Designing a minibinder for a phage deoxycytidine triphosphate deaminase

The target is a deoxycytidine triphosphate deaminase from an unclassified member of the Caudoviricetes, and the sequence shown may be one domain of the protein.

Target sequence: MLNDITIEQCVDHQDLILPYTEKQLNPNSYDVTLQDTIIIFTSDVEDCYCYADGGDHTLHGVRTESVKIDGHYMLQPGQFVLGATVEKISLPDNMMARFDGKSSLGRLGLCTHVTAGFIDAGFIGTITVELKNENSFPIMLKPGMRIGQVSFEYLNAAAAKPYGMVGHYQNQHAPQPAVEV

Starting binder, a helical miniprotein of 73 residues: SDKRIRRAINFLINLLLESPSVKGYVIMVFADKLRRKAGVSEEKVEEIAEKLESMSPREAAEYIEELYEKYLN

Folding the sequences together gives this model.
Amino acid sequence: MLNDITIEQCVDHQDLILPYTEKQLNPNSYDVTLQDTIIIFTSDVEDCYCYADGGDHTLHGVRTESVKIDGHYMLQPGQFVLGATVEKISLPDNMMARFDGKSSLGRLGLCTHVTAGFIDAGFIGTITVELKNENSFPIMLKPGMRIGQVSFEYLNAAAAKPYGMVGHYQNQHAPQPAVEV
Amino acid sequence: SDKRIRRAINFLINLLLESPSVKGYVIMVFADKLRRKAGVSEEKVEEIAEKLESMSPREAAEYIEELYEKYLN
Repeated sequence: MLNDITIEQCVDHQDLILPYTEKQLNPNSYDVTLQDTIIIFTSDVEDCYCYADGGDHTLHGVRTESVKIDGHYMLQPGQFVLGATVEKISLPDNMMARFDGKSSLGRLGLCTHVTAGFIDAGFIGTITVELKNENSFPIMLKPGMRIGQVSFEYLNAAAAKPYGMVGHYQNQHAPQPAVEV
Repeated sequence: SDKRIRRAINFLINLLLESPSVKGYVIMVFADKLRRKAGVSEEKVEEIAEKLESMSPREAAEYIEELYEKYLN
């Protein structure tokens, strides 16, 4: 696992994290923040459901809506939304990352990932965040709030099938700023 | 000039224009770069940050570009 010194060296030499501030650097991770676009799920009918079969899924009576937060968003009890980090990470083919929640947010009932936050070697982009309010009262989301942390690990060698070769991650199709150029 | 600093500032400017609700975050990150990369005094950094907070996103983006040329280029 990379420590703070090595994370900062990779930022300086490889743009590992963009934007970057040492104020968000921990001993062996980097705090990441919520961008102002979220995706909400709504139902138009009472008998809505989603069907999942392997890698495919179908929404029945469920639609998604991209919402630009202005000021704040009140995440209702039990509500699930998709968000993304402000920060873009750029993993070389020999480095993976892991997204984890913050204990302070978890203690308030805000879940920031539903499954393991495993990020494959060679991934370039923002990190999708799965936000769920597990408490009985609303939780306020503000763009730029810290929502989790990312740790980094070298593989034993470069991946034979890095994310850029085999991966097709949908957050590049979300309304992301075009900052790669 | 350092191409990485130019790229980082371009990212902040685009973020500010595309996501104005994160202006406070953008200002904090930019202020940190002035302090750490250009050695700008804490007093001057705070003065710049306050000025940026009072600006529209478009005005703040233009001012960040001016400050990049002055302190970081």

The site combines a stretch of helices and loops between target residues E8 and Q24 with neighbouring patches at T33 to D36, K68 to G71, V86 and E87, and P143 and G144. All structures and binding outcomes here come from computational prediction, and none from experiment. Each candidate is built from the current lead, initially the starting binder, and compared with it. Changes always refer to binder residues.

1. Would D2N make the binder hold the target any differently from the current lead? Result: Yes, it is predicted to bind more strongly. Position 2 lies in the binder's opening loop, where neither aspartate nor asparagine keeps a contact with the target. The change removes a negative charge, and elsewhere a close approach of like charges, binder D32 and target E22, disappears. No direct contact explains the gain. D2N is carried forward.

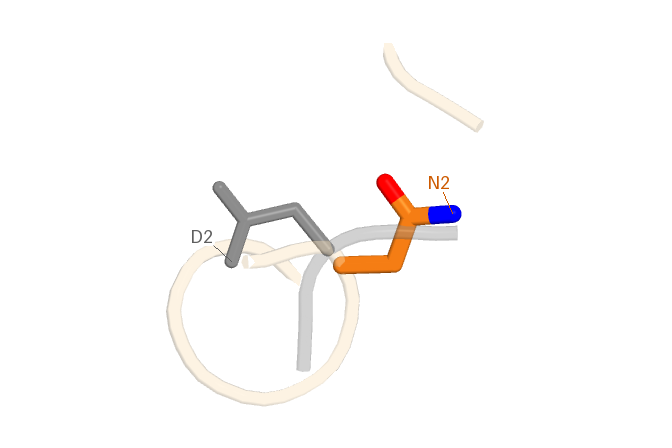
Close-up of D2N, with the old side chain gray and the new one orange; target residues, blue in these close-ups, are too distant to appear here. Each close-up shows one of several predicted models, with close polar atoms joined by dashes; the discussion ignores those that don't recur across predictions.

2. Is the candidate with K3P, V22L and I64M best tagged better, worse or a tie? Result: Better, by prediction. In the loop between the binder's first two helices, V22 rests against target P143, while the longer leucine also reaches target V86. Fuller coverage of this hydrophobic patch may help, although the changes are not tested separately. Position 3 in helix 1 and position 64 in helix 4 make no lasting target contact before or after. Elsewhere, binder D32 gains a hydrogen bond to the backbone of target E22. All three changes are kept.

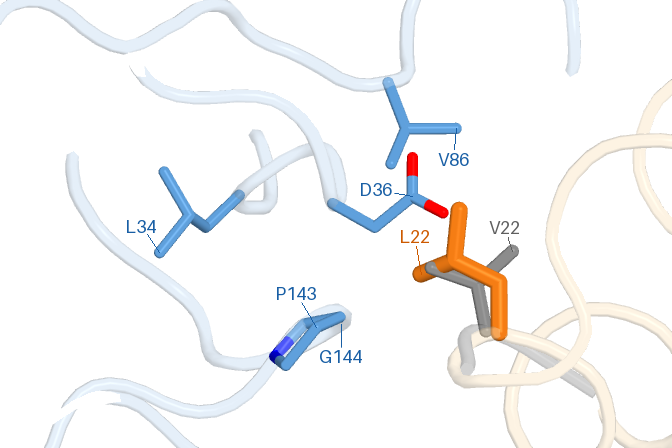
V22L beside target L34, D36, V86, P143 and G144.

3. How would binding shift if the binder took on S19D and R36Y? Result: It would likely weaken greatly. In the current lead, loop residue S19 hydrogen-bonds to target D36, and R36 in helix 2 forms a salt bridge with target E22. The candidate cannot be placed reliably on the target, so its contacts are unknown. Plausibly, the new aspartate repels target D36 while the tyrosine gives up a charge pair. Neither change is kept.

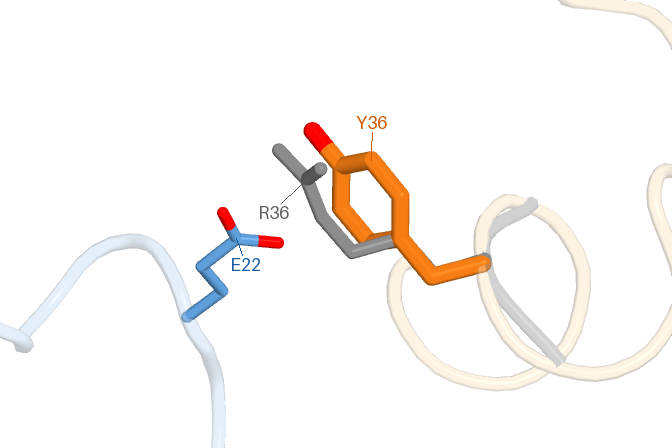
R36Y near target E22, with the candidate overlaid on the earlier design's pose.

4. How would you describe the impact of R7K, L15I and D32E on binding? Result: Negligible, most likely. In binder helix 1, K7 preserves arginine's salt bridge to target D15 and adds contact with target L18, while I15 meets target P19 where leucine only grazed target V86. In helix 2, E32 trades aspartate's hydrogen bonds to target T21 and the E22 backbone for a salt bridge with target K23. These conservative swaps seem to exchange comparable interactions, and the current lead stands.

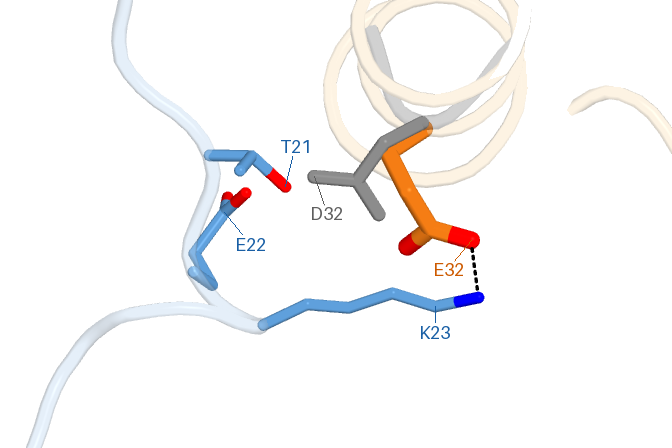
D32E with target T21, E22 and K23.

5. Would D32R alone alter how the binder holds the target? Result: Yes, it is expected to bind more weakly. Arginine forms a salt bridge with target E22 and still touches target K23, but loses aspartate's hydrogen bonds to target T21 and the E22 backbone. It also puts a positive charge beside target K23, which may outweigh the new pairing. The binder keeps D32.

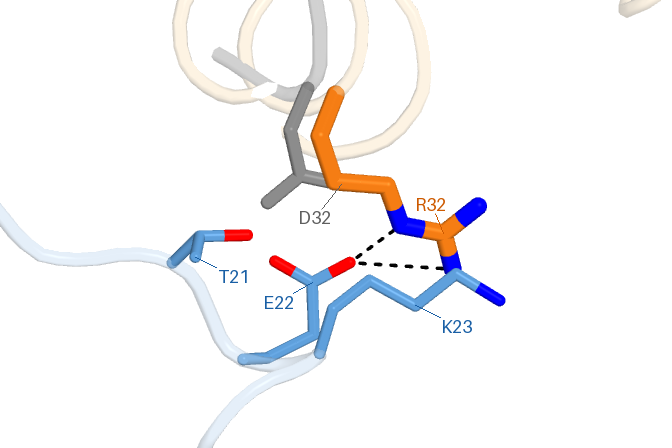
D32R with target T21, E22 and K23.

6. Which tag fits D32E alone: better, worse or tie? Result: A predicted tie. Glutamate also gives up aspartate's hydrogen bonds, and it sits near the like charge of target E22, but it forms a salt bridge with target K23. Compared with arginine, this suggests that an acidic side chain suits the position, with more than one workable arrangement. The change is not adopted.

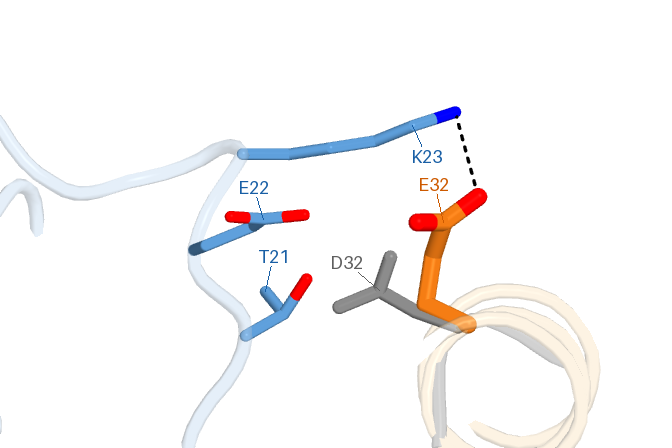
D32E beside target T21, E22 and K23.

7. How would binding shift with F11I, Y25F and K33M? Result: It would probably not shift. In binder helix 1, I11 keeps phenylalanine's contact with target L18 but not with P19. In helix 2, F25 still lies against target P19, T33 and V86, although it lacks the hydroxyl that bonded to target Q24 and E87. Binder M33 loses lysine's hydrogen bond to the backbone of target Y20. The tie suggests that these hydrogen bonds are dispensable while the ring at position 25 stays in place. None of the changes is kept.

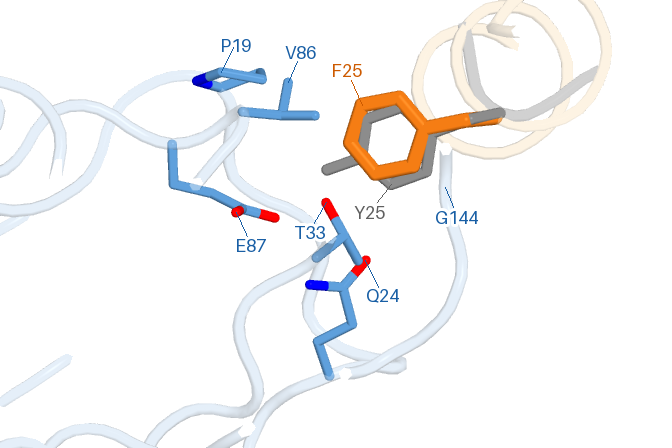
Y25F among target P19, Q24, T33, V86, E87 and G144.

8. What impact would F11N, S21E and K37E have on binding? Result: Strongly negative, most likely. In the current lead, F11 covers target L18 and P19, loop residue S21 hydrogen-bonds to the backbone of target I69 and G71, and K37 in helix 2 pairs with target D12. No dependable bound arrangement emerges for the candidate. Lost hydrophobic cover, crowding in the loop and repulsion from target D12 are all possible causes that cannot be separated here. The changes are discarded.

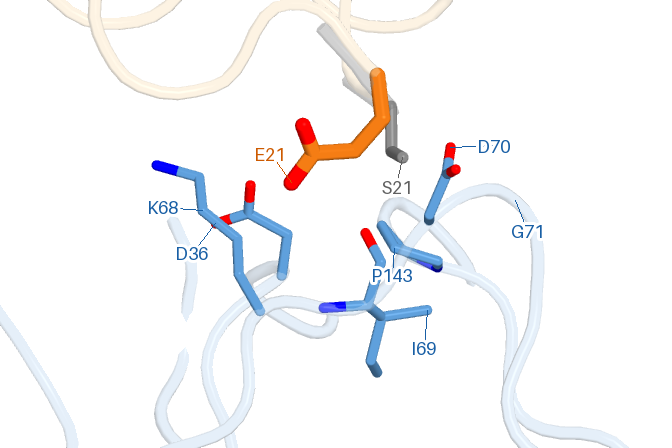
S21E near target D36, K68, I69, D70, G71 and P143, with the candidate overlaid on the earlier design's pose.

9. Would a candidate with L22M, D32H and R36Y bind any differently from the current lead? Result: Yes, more weakly, according to the prediction. Binder M22 keeps contact with target P143 but exchanges target V86 for D36. Binder H32 retains the hydrogen bond to target T21, losing the negative charge and the bond to the target E22 backbone. Binder Y36 only brushes target E22, where arginine made a salt bridge. Several losses may add up, and the current lead stays.

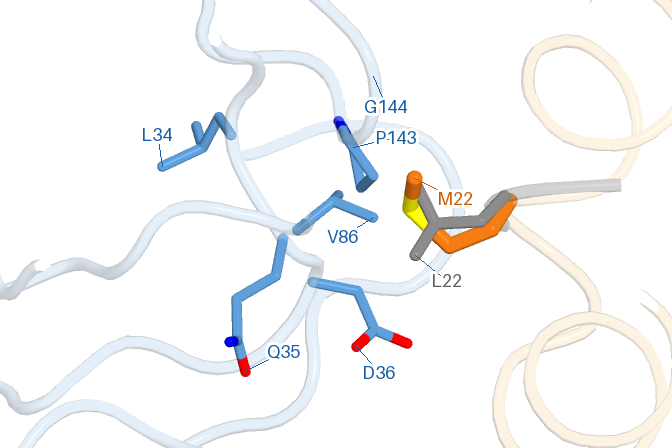
L22M among target L34, Q35, D36, V86, P143 and G144.

10. Would you tag the candidate with L15Q and E18K as better, worse or a tie? Result: Worse, as modelled. Both positions are in binder helix 1. Glutamine loses leucine's light touch on target V86, while position 18 keeps its backbone hydrogen bond to target K68. The contacts change too little to settle the cause, though a polar group replacing a hydrophobic one, or a positive charge near target K68, could be unfavorable. Neither change is kept.

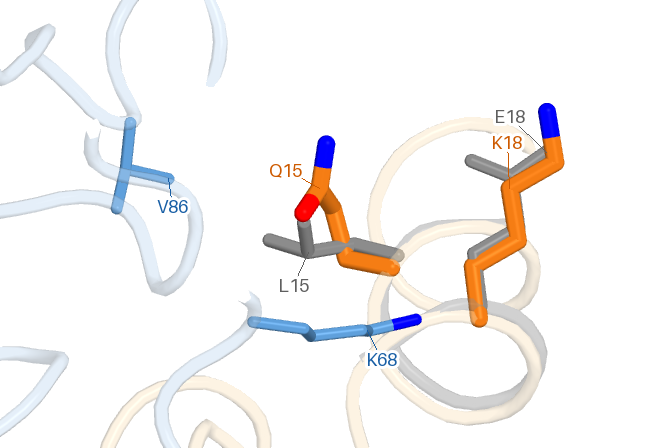
E18K and L15Q with target K68 and V86.

11. How would binding shift if the binder took on L22M, Y25E and D32E? Result: It would likely weaken sharply. Binder M22 keeps leucine's contacts with target V86 and P143, and binder E32 still bonds to target T21, though near the like charge of target E22. Binder E25 abandons all of tyrosine's partners and touches only target G144. Binder L12 also loses target P19, and binder S21 loses its bonds to the target backbone. Since D32E alone is neutral, replacing the ring with a charge is the likeliest cause, although it is not isolated. The candidate is dropped.

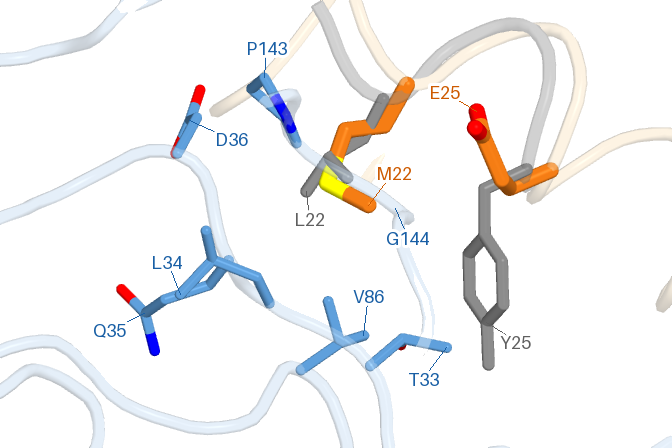
Y25E and L22M with target residues including T33, D36, V86, P143 and G144.

12. How would you describe the impact of E18Q on binding? Result: Negligible, most likely. The hydrogen bond to target K68 comes from the binder's backbone, so glutamine preserves it. A negative charge seems unnecessary here, which leaves open whether a positive one is harmful. E18 stays in the current lead.

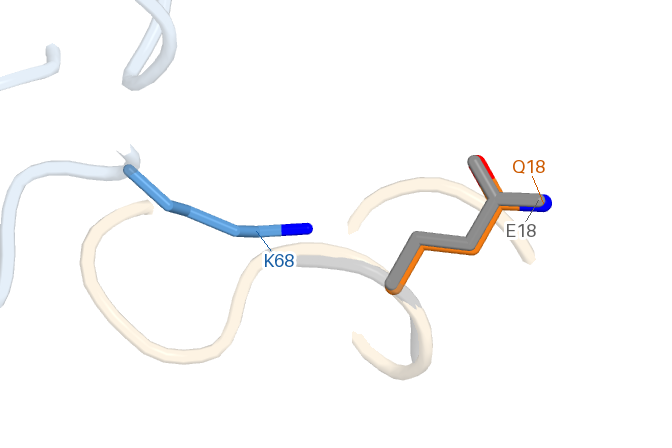
E18Q beside target K68.

13. Would V29Y leave the binder holding the target any differently? Result: Yes, it is predicted to bind far more weakly. Valine in helix 2 sits against target T21. Tyrosine extends that contact to target P19 and Y20 and hydrogen-bonds to target Q24 and E87. Farther away, however, binder R4 loses a salt bridge with target D15, and binder S21 loses its hold on target G71 and P143. The bulky ring may push the binder out of its fit, so richer local contacts need not improve the whole interface. V29 is retained.

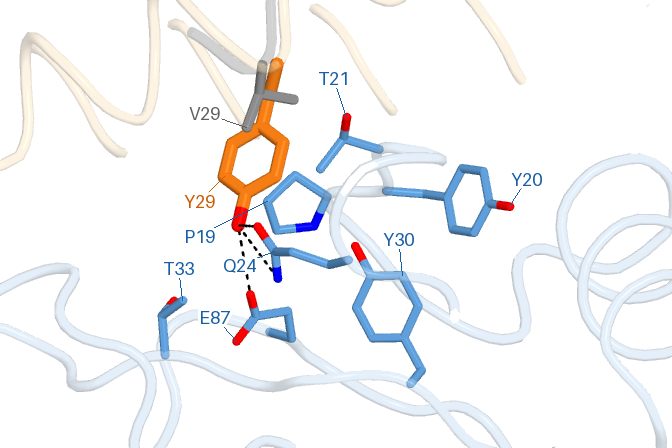
V29Y among target P19, Y20, T21, Q24, Y30, T33 and E87.

14. Which tag suits the candidate with V26A and K33L: better, worse or tie? Result: Better, in the prediction. Both changes lie in helix 2. Position 26 has no persistent target contact in either form, and L33 gives up lysine's hydrogen bond to the target Y20 backbone. Elsewhere, binder F11 gains contact with target V86, binder L22 with target D36, and binder R36 with target Y20, although R36 loses its salt bridge to target E22. The benefit may come indirectly from how the helix settles, and neither change can be credited alone. Both are carried forward.

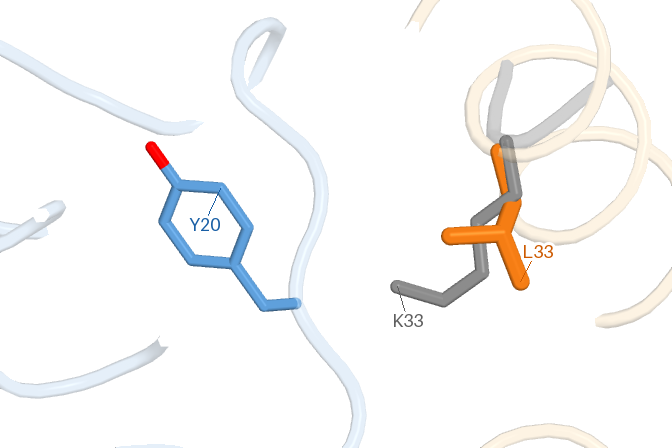
K33L beside target Y20.

15. How would binding shift with R7L? Result: It would probably stay about the same. Arginine in helix 1 forms a salt bridge with target D15, whereas leucine only skims target D15 and L18. That bridge appears to add little, perhaps because water competes for the charges. The change is not adopted.

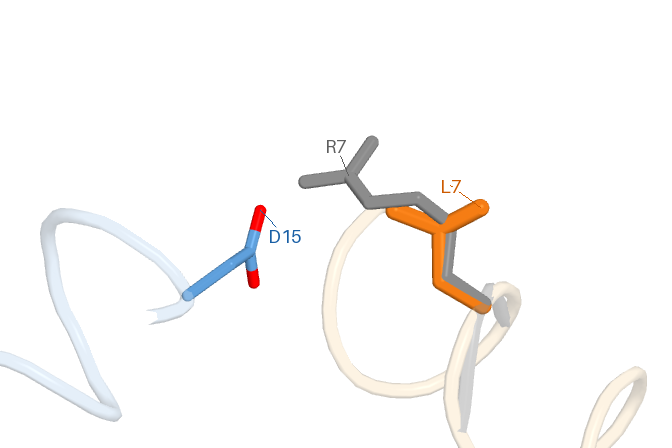
R7L beside target D15.

The best design overall is candidate 14, which carries D2N, K3P, V22L, V26A, K33L and I64M. It is predicted to bind far better than the starting binder, and its interface is modelled with confidence.

Final sequence: SNPRIRRAINFLINLLLESPSLKGYAIMVFADLLRRKAGVSEEKVEEIAEKLESMSPREAAEYMEELYEKYLN

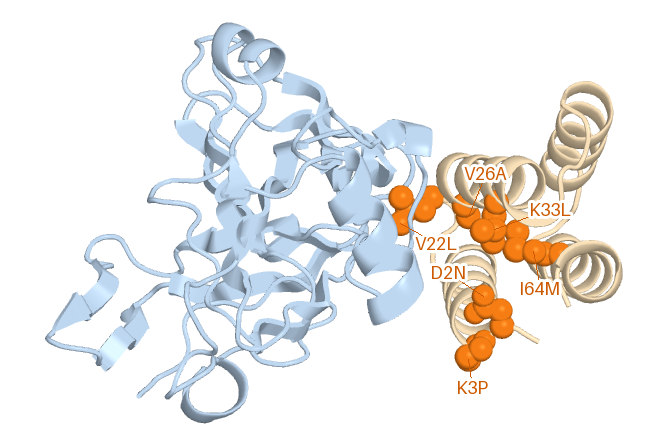
The whole final complex, with the target pale blue, the binder pale orange and side chains that differ from the start as orange spheres.

The predictions favor a hydrophobic centre in which binder F11, L12, L22 and Y25 cover target L18, P19, T33, V86 and P143. Binder position 25 appears to need its ring more than its hydroxyl, position 11 tolerates isoleucine in the combination tried, and position 29 does much better with compact valine than with tyrosine against target T21.

Around that centre, the favored designs keep small hydrogen-bonding serines at binder positions 19 and 21, an acidic residue at 32 near target T21 and K23, and basic residues at 36 and 37 near target E22 and D12. Of these, only position 32 is tested alone. The charges at binder positions 7 and 18 can each be removed with little predicted effect. The predictions argue against bulk at binder position 29 and arginine at 32 and, less certainly because the changes come in groups, against acids at 19, 21, 25 or 37, polar residues at 11 or 15, lysine at 18 and tyrosine at 36.